# A minibinder for octopus nucleoredoxin 2

The target is nucleoredoxin 2 from Octopus vulgaris, possibly a single domain of it: MSNSQYKNYLSLARINAFHFEKFRRQSVMADIFRGHSVFRGESKVDVDSALKNKIVGIYFSASWCPPCRQFTLRLKEIYEELEGDEFEVVFLPFDHSKEDAMTYYKCNQGNWLYMEYGESLIDDLRKKFDVAGIPKLIILNKKSEVITKNGREDLQEHEAAVLKKWKENKEMKQIKGK

The starting design is a 66-residue minibinder: MTDDERAMAIMDRIFEIEPSEVVAYLKTLSRREKEILLDFYESMGGIEMGMPISNEEQIATLKRLL

Structure prediction before any mutation:
Amino acid sequence: MSNSQYKNYLSLARINAFHFEKFRRQSVMADIFRGHSVFRGESKVDVDSALKNKIVGIYFSASWCPPCRQFTLRLKEIYEELEGDEFEVVFLPFDHSKEDAMTYYKCNQGNWLYMEYGESLIDDLRKKFDVAGIPKLIILNKKSEVITKNGREDLQEHEAAVLKKWKENKEMKQIKGK
Amino acid sequence: MTDDERAMAIMDRIFEIEPSEVVAYLKTLSRREKEILLDFYESMGGIEMGMPISNEEQIATLKRLL
Repeated sequence: MSNSQYKNYLSLARINAFHFEKFRRQSVMADIFRGHSVFRGESKVDVDSALKNKIVGIYFSASWCPPCRQFTLRLKEIYEELEGDEFEVVFLPFDHSKEDAMTYYKCNQGNWLYMEYGESLIDDLRKKFDVAGIPKLIILNKKSEVITKNGREDLQEHEAAVLKKWKENKEMKQIKGK
Repeated sequence: MTDDERAMAIMDRIFEIEPSEVVAYLKTLSRREKEILLDFYESMGGIEMGMPISNEEQIATLKRLL
């Protein structure tokens, strides 16, 4: 009921609001997740609100993967140090069951976002980003453009300073040659 | 324990082994354990996971040993 009144473009009163729609910022990030539910803890979230104005880490991981479990600890530490300001993580499980994915989230991960096990978008995004191995952390800017597919390596190298690195890449298109 | 649980336990052990020692460790597995691990790796559709030697190399080794 609450945000169900959202986006009523066709009412007669809304025809004159056409100019307002041109100026209203739409979250390109929410387009990635359109039609799919995203959660934090046990609560479904509004993806537009949760991801607005953030650097987003798309995290492909699984509890059966020993390197994933090790990296998850580091990602959690950095995520908590950044306190969720301007950086958000969305866990996309490669676990073999809903129970395994939820146990992994609850017991090992930070209080970031996740998609439920088995959502079709998980495989779609794996293909979109050419994910050939896990753990994989894809870093998207506020416009949902890929900053890097090497977020894990960046995080290990820069630790808490990694957000500054990702913000600089988002603002730069091409580095000078050499 | 289930086959998946056995595969995960084996992978946990492999993760702690030096890369140069992984093939020798694989040889110590029973035939059933080798089959379980191979089936698990093949079920992942070619996804790698940063083990001390690649999943691809482990698959090739297991097939040679079996």

The site centres on target residues W64, C65, P66 and P67, with R69, Q70, F94, H96, the A132–I134 loop and R152 around them. The binder approaches with helix 1, helix 3 and a loop that includes residues 47–51.

All structures and binding changes here come from a prediction model rather than from measurement. Each variant carries one mutation in the binder and is compared with the parent sequence, the best design up to that point.

## The binder loop

The takeaway for G50D is that predicted binding improves. G50 only grazes target P67 and I134, whereas aspartate rests against P67 and R152 and forms a salt bridge with the arginine. The gain probably comes from placing a negative charge within reach of a positive one, where glycine has no side chain to offer. D50 joins the parent sequence.

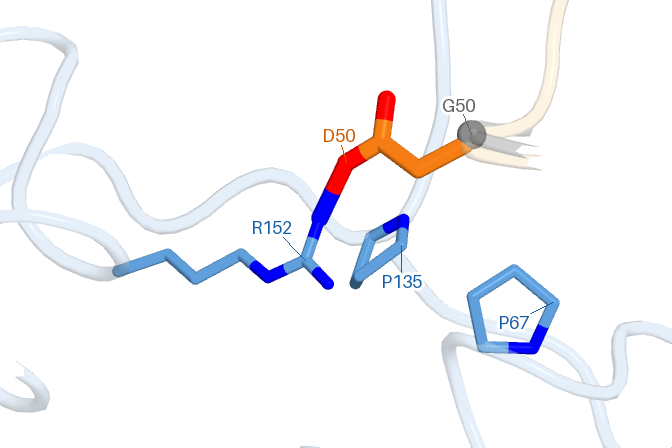
G50D beside target P67, P135 and R152, with the old residue in gray, the new side chain in orange and target residues in blue. These views use one predicted model apiece and draw its polar contacts as dashes; the text counts only contacts that most of the models share.

Benchmarked against this parent, the M49F variant ranks far lower for predicted binding. Phenylalanine keeps methionine's contacts with target W64 and C65 and adds I134. Nearby, binder M11 and M44 gain contacts, but D50 fits less closely against target R152 and M51 leaves P67. A rigid ring may disturb the loop where a flexible chain fits easily.

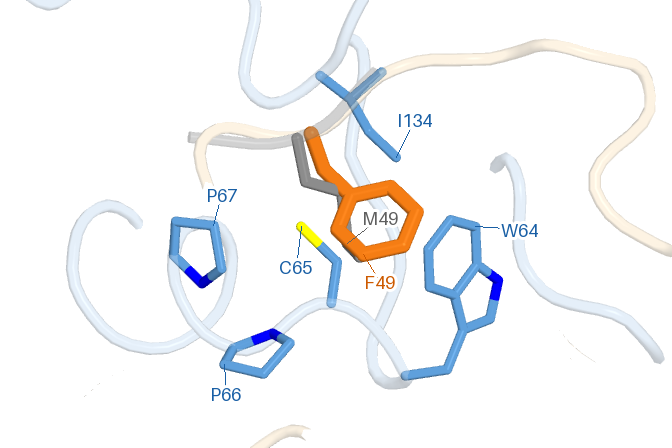
M49F among target W64, C65, P66, P67 and I134.

## Helix 1 and the target prolines

With F15Y, the modelled affinity of the binder for the target stays about where it was. Both rings lie against target P66, P67 and Q70, and tyrosine adds a hydrogen bond to Q70. That bond brings no evident benefit, perhaps because it merely replaces bonds to water. The parent keeps F15.

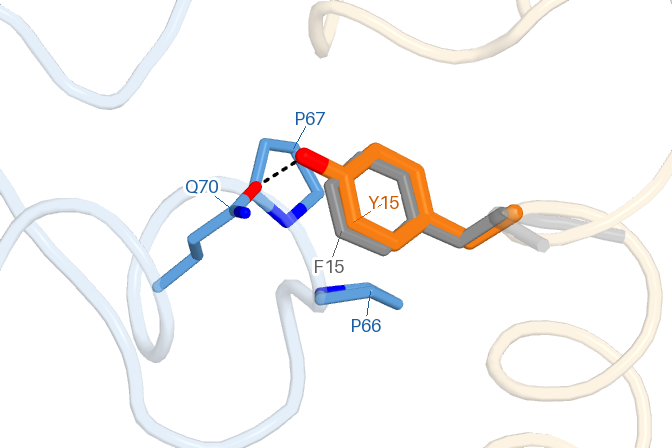
F15Y with target P66, P67 and Q70.

For M11L, the upshot is that predicted binding deteriorates. Leucine touches target P66 as methionine does, though binder D50 loses contact with P67. The two side chains are similarly hydrophobic, so the shorter, branched shape may be responsible.

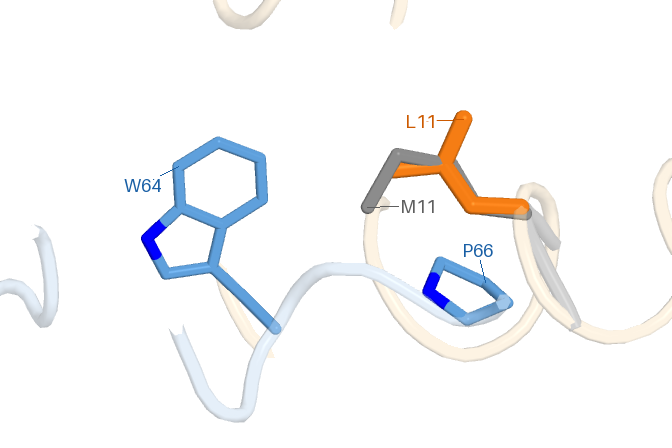
M11L near target W64 and P66.

## Around target W64 and C65

Set against the parent sequence, M44F ranks about equally for computed binding. Methionine on helix 3 meets target W64, and phenylalanine reaches H96 as well. Binder M11 also gains W64, while D50 sits less snugly against target R152. The larger side chain is accommodated without a net advantage, and M44 stays.

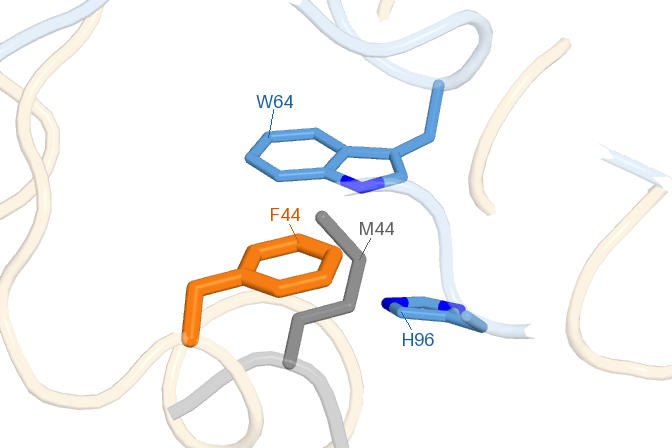
M44F beside target W64 and H96.

With M49L, predicted affinity falls, though less than with phenylalanine. Leucine likewise retains target W64 and C65 and adds I134, so the contacts alone do not explain the decline. Both results suggest that this spot prefers methionine's slender, unbranched chain.

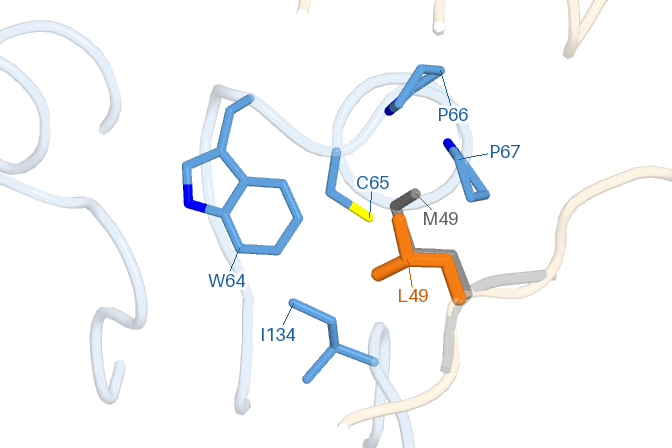
M49L among target W64, C65, P66, P67 and I134.

## Helix 1 along target W64 to Q70

The verdict on F15A is that modelled binding weakens. Alanine reaches only target P66, giving up phenylalanine's contacts with P67 and Q70. Proline rings pair well with aromatic faces, and a methyl group presumably leaves too much of them uncovered.

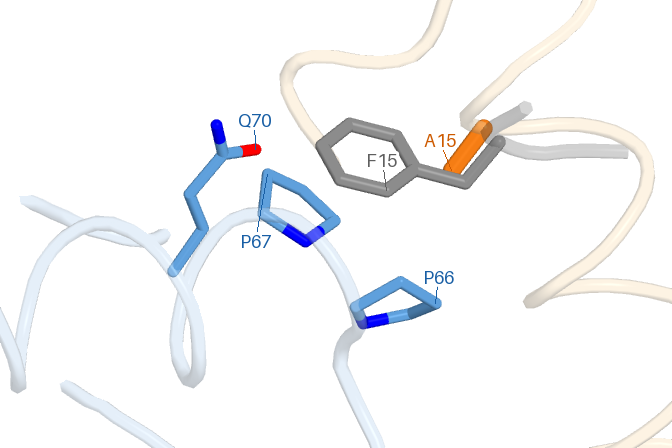
F15A with target P66, P67 and Q70.

Compared with the parent sequence, F15Q ranks far lower for predicted binding. Glutamine still touches both target prolines and hydrogen-bonds to Q70, while binder D50 loses its close fit with R152. It fares worse than alanine, suggesting that a polar group against the prolines costs more than an empty space.

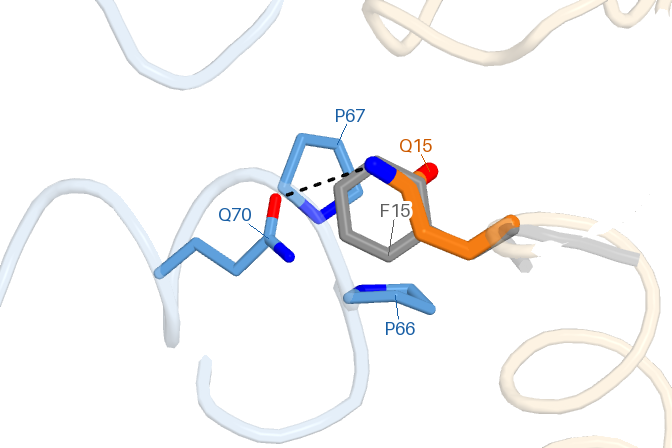
F15Q with target P66, P67 and Q70.

With M11Q, computed affinity drops. Glutamine preserves methionine's contact with target P66 and adds a hydrogen bond to the W64 backbone, which may not repay the cost of stripping water from an amide. Taken with M11L, this implies that position 11 needs both methionine's shape and its nonpolar character.

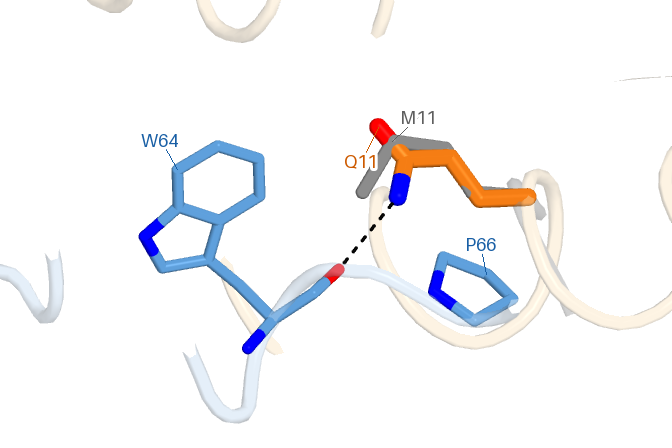
M11Q near target W64 and P66.

The takeaway for F15E is that predicted binding deteriorates sharply. Glutamate stays against target P66 and P67 but loses phenylalanine's contact with Q70. An unpaired charge on a nonpolar surface is a likely cause, in keeping with the glutamine result.

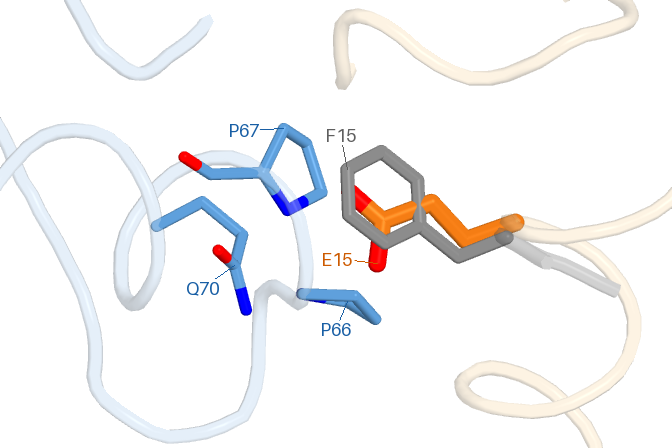
F15E with target P66, P67 and Q70.

Benchmarked against the parent, D12R ranks far lower for modelled binding. D12 forms a salt bridge with target R69, whereas arginine forfeits it and only brushes P66. Binder M51 also leaves P66, though I47 gains target R126. The reversal probably both removes an attraction and brings like charges near each other. None of these helix 1 mutations is kept.

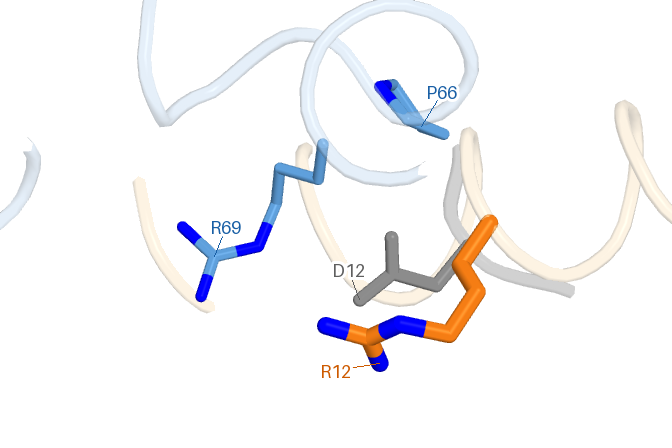
D12R near target P66 and R69.

## The loop backbone and helix 3

With E48Y, predicted affinity is essentially unchanged. Residue 48 hydrogen-bonds to target A132 and I134 backbone to backbone, an arrangement that tyrosine preserves while laying its ring against A132 and G133. Elsewhere, binder M11 and I47 gain contacts and D50 and M51 lose some. The main chain appears to matter more here than the side chain, and E48 remains.

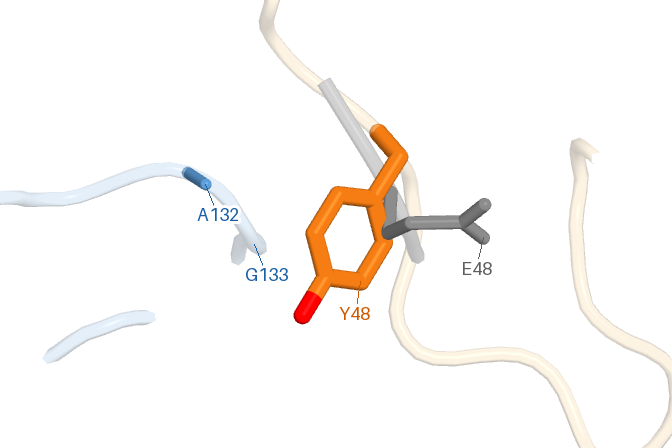
E48Y beside target A132 and G133.

For M44A, the result is that computed binding holds about steady. Methionine's contact with target W64 disappears, and alanine makes no lasting contact in its place. Since neither enlarging nor trimming this side chain has much effect, M44 seems to contribute little, although the parent retains it.

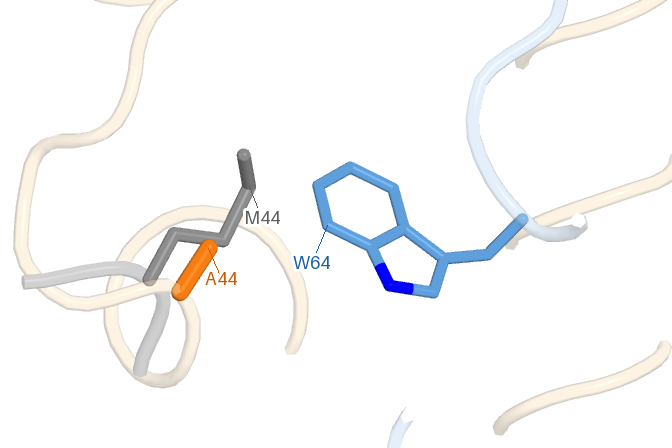
M44A near target W64.

## The two helices over the central patch

Relative to the parent sequence, F15V ranks lower for predicted binding. Valine touches target P66 and Q70 but misses P67, and a new hydrogen bond from binder E16 to Q70 does not compensate. As with alanine, a small nonpolar group seems less harmful than glutamine or glutamate, yet no substitute for a ring.

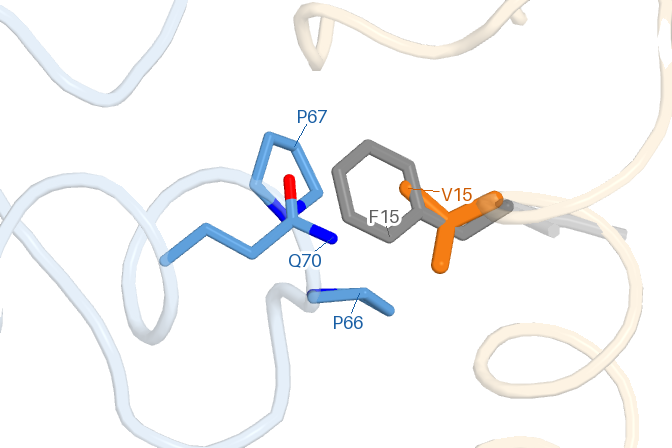
F15V with target P66, P67 and Q70.

With M8I, modelled affinity rises. Isoleucine lies against target W64 just as methionine does, and binder M11 now reaches W64 too. That extra contact also appears in variants that fail to improve, so it is a doubtful explanation. A compact, less flexible side chain may simply sit better on the tryptophan. I8 joins D50 in the parent sequence.

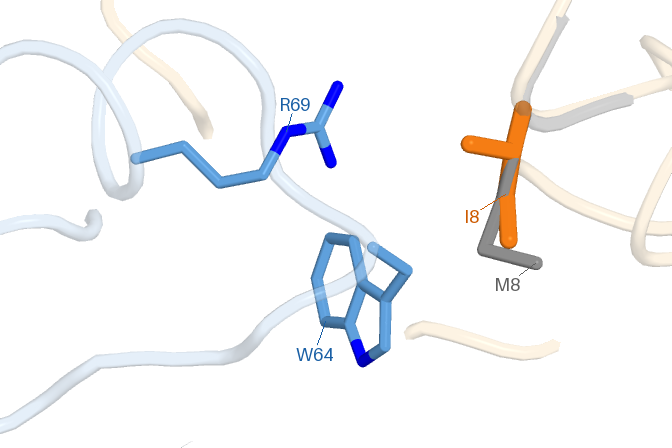
M8I near target W64 and R69.

The takeaway for M44L is that predicted binding improves on this new parent. Leucine takes over methionine's contact with target W64, while binder M11 loses its own, so the contacts do not account for the gain. Leucine may offer a fit that methionine, alanine and phenylalanine lack, although the latter two were tried without I8. L44 is kept.

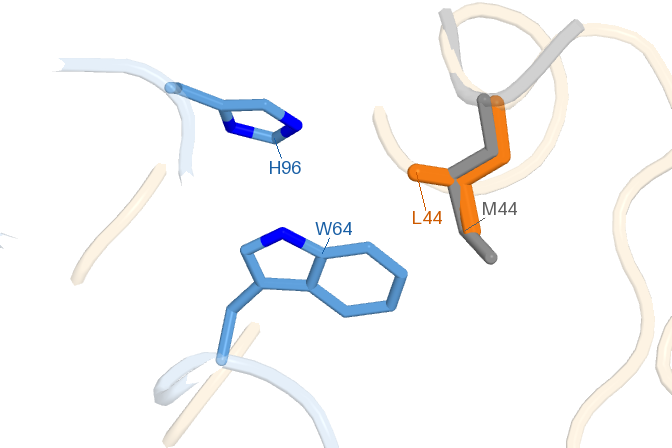
M44L beside target W64 and H96.

## What the target wants from a binder

The best design combines G50D, M8I and M44L. It ranks far above the start for predicted binding, and its interface is modelled with confidence: MTDDERAIAIMDRIFEIEPSEVVAYLKTLSRREKEILLDFYESLGGIEMDMPISNEEQIATLKRLL

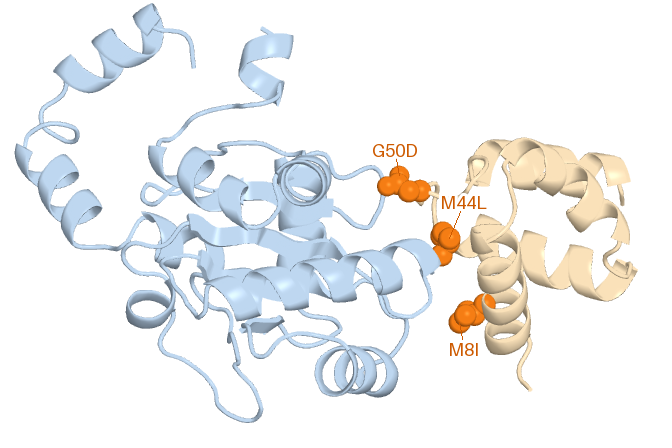
The whole final complex, with the target in pale blue, the binder in pale orange and side chains that differ from the start as orange spheres.

The predictions favor nonpolar cover for target W64 through P67. Binder position 15 does best with an aromatic ring, phenylalanine or tyrosine, across the prolines. Methionine is preferred at 11, against P66, and at 49, against W64 and C65. Isoleucine at 8 and leucine at 44 suit W64, although 44 tolerates a range of sizes.

Around this patch, the predictions favor aspartates at binder positions 12 and 50, paired with target R69 and R152. Position 48 pairs with the target's A132–I134 loop through its backbone and accepts either glutamate or tyrosine. Binder F40, I47 and M51 also line the interface, but their preferences are untested.

The predictions argue against small, polar or charged side chains at 15, leucine or glutamine at 11, leucine or phenylalanine at 49, and a positive charge facing target R69. On this surface, an added contact or hydrogen bond appears to count for less than a side chain whose shape and polarity match its surroundings.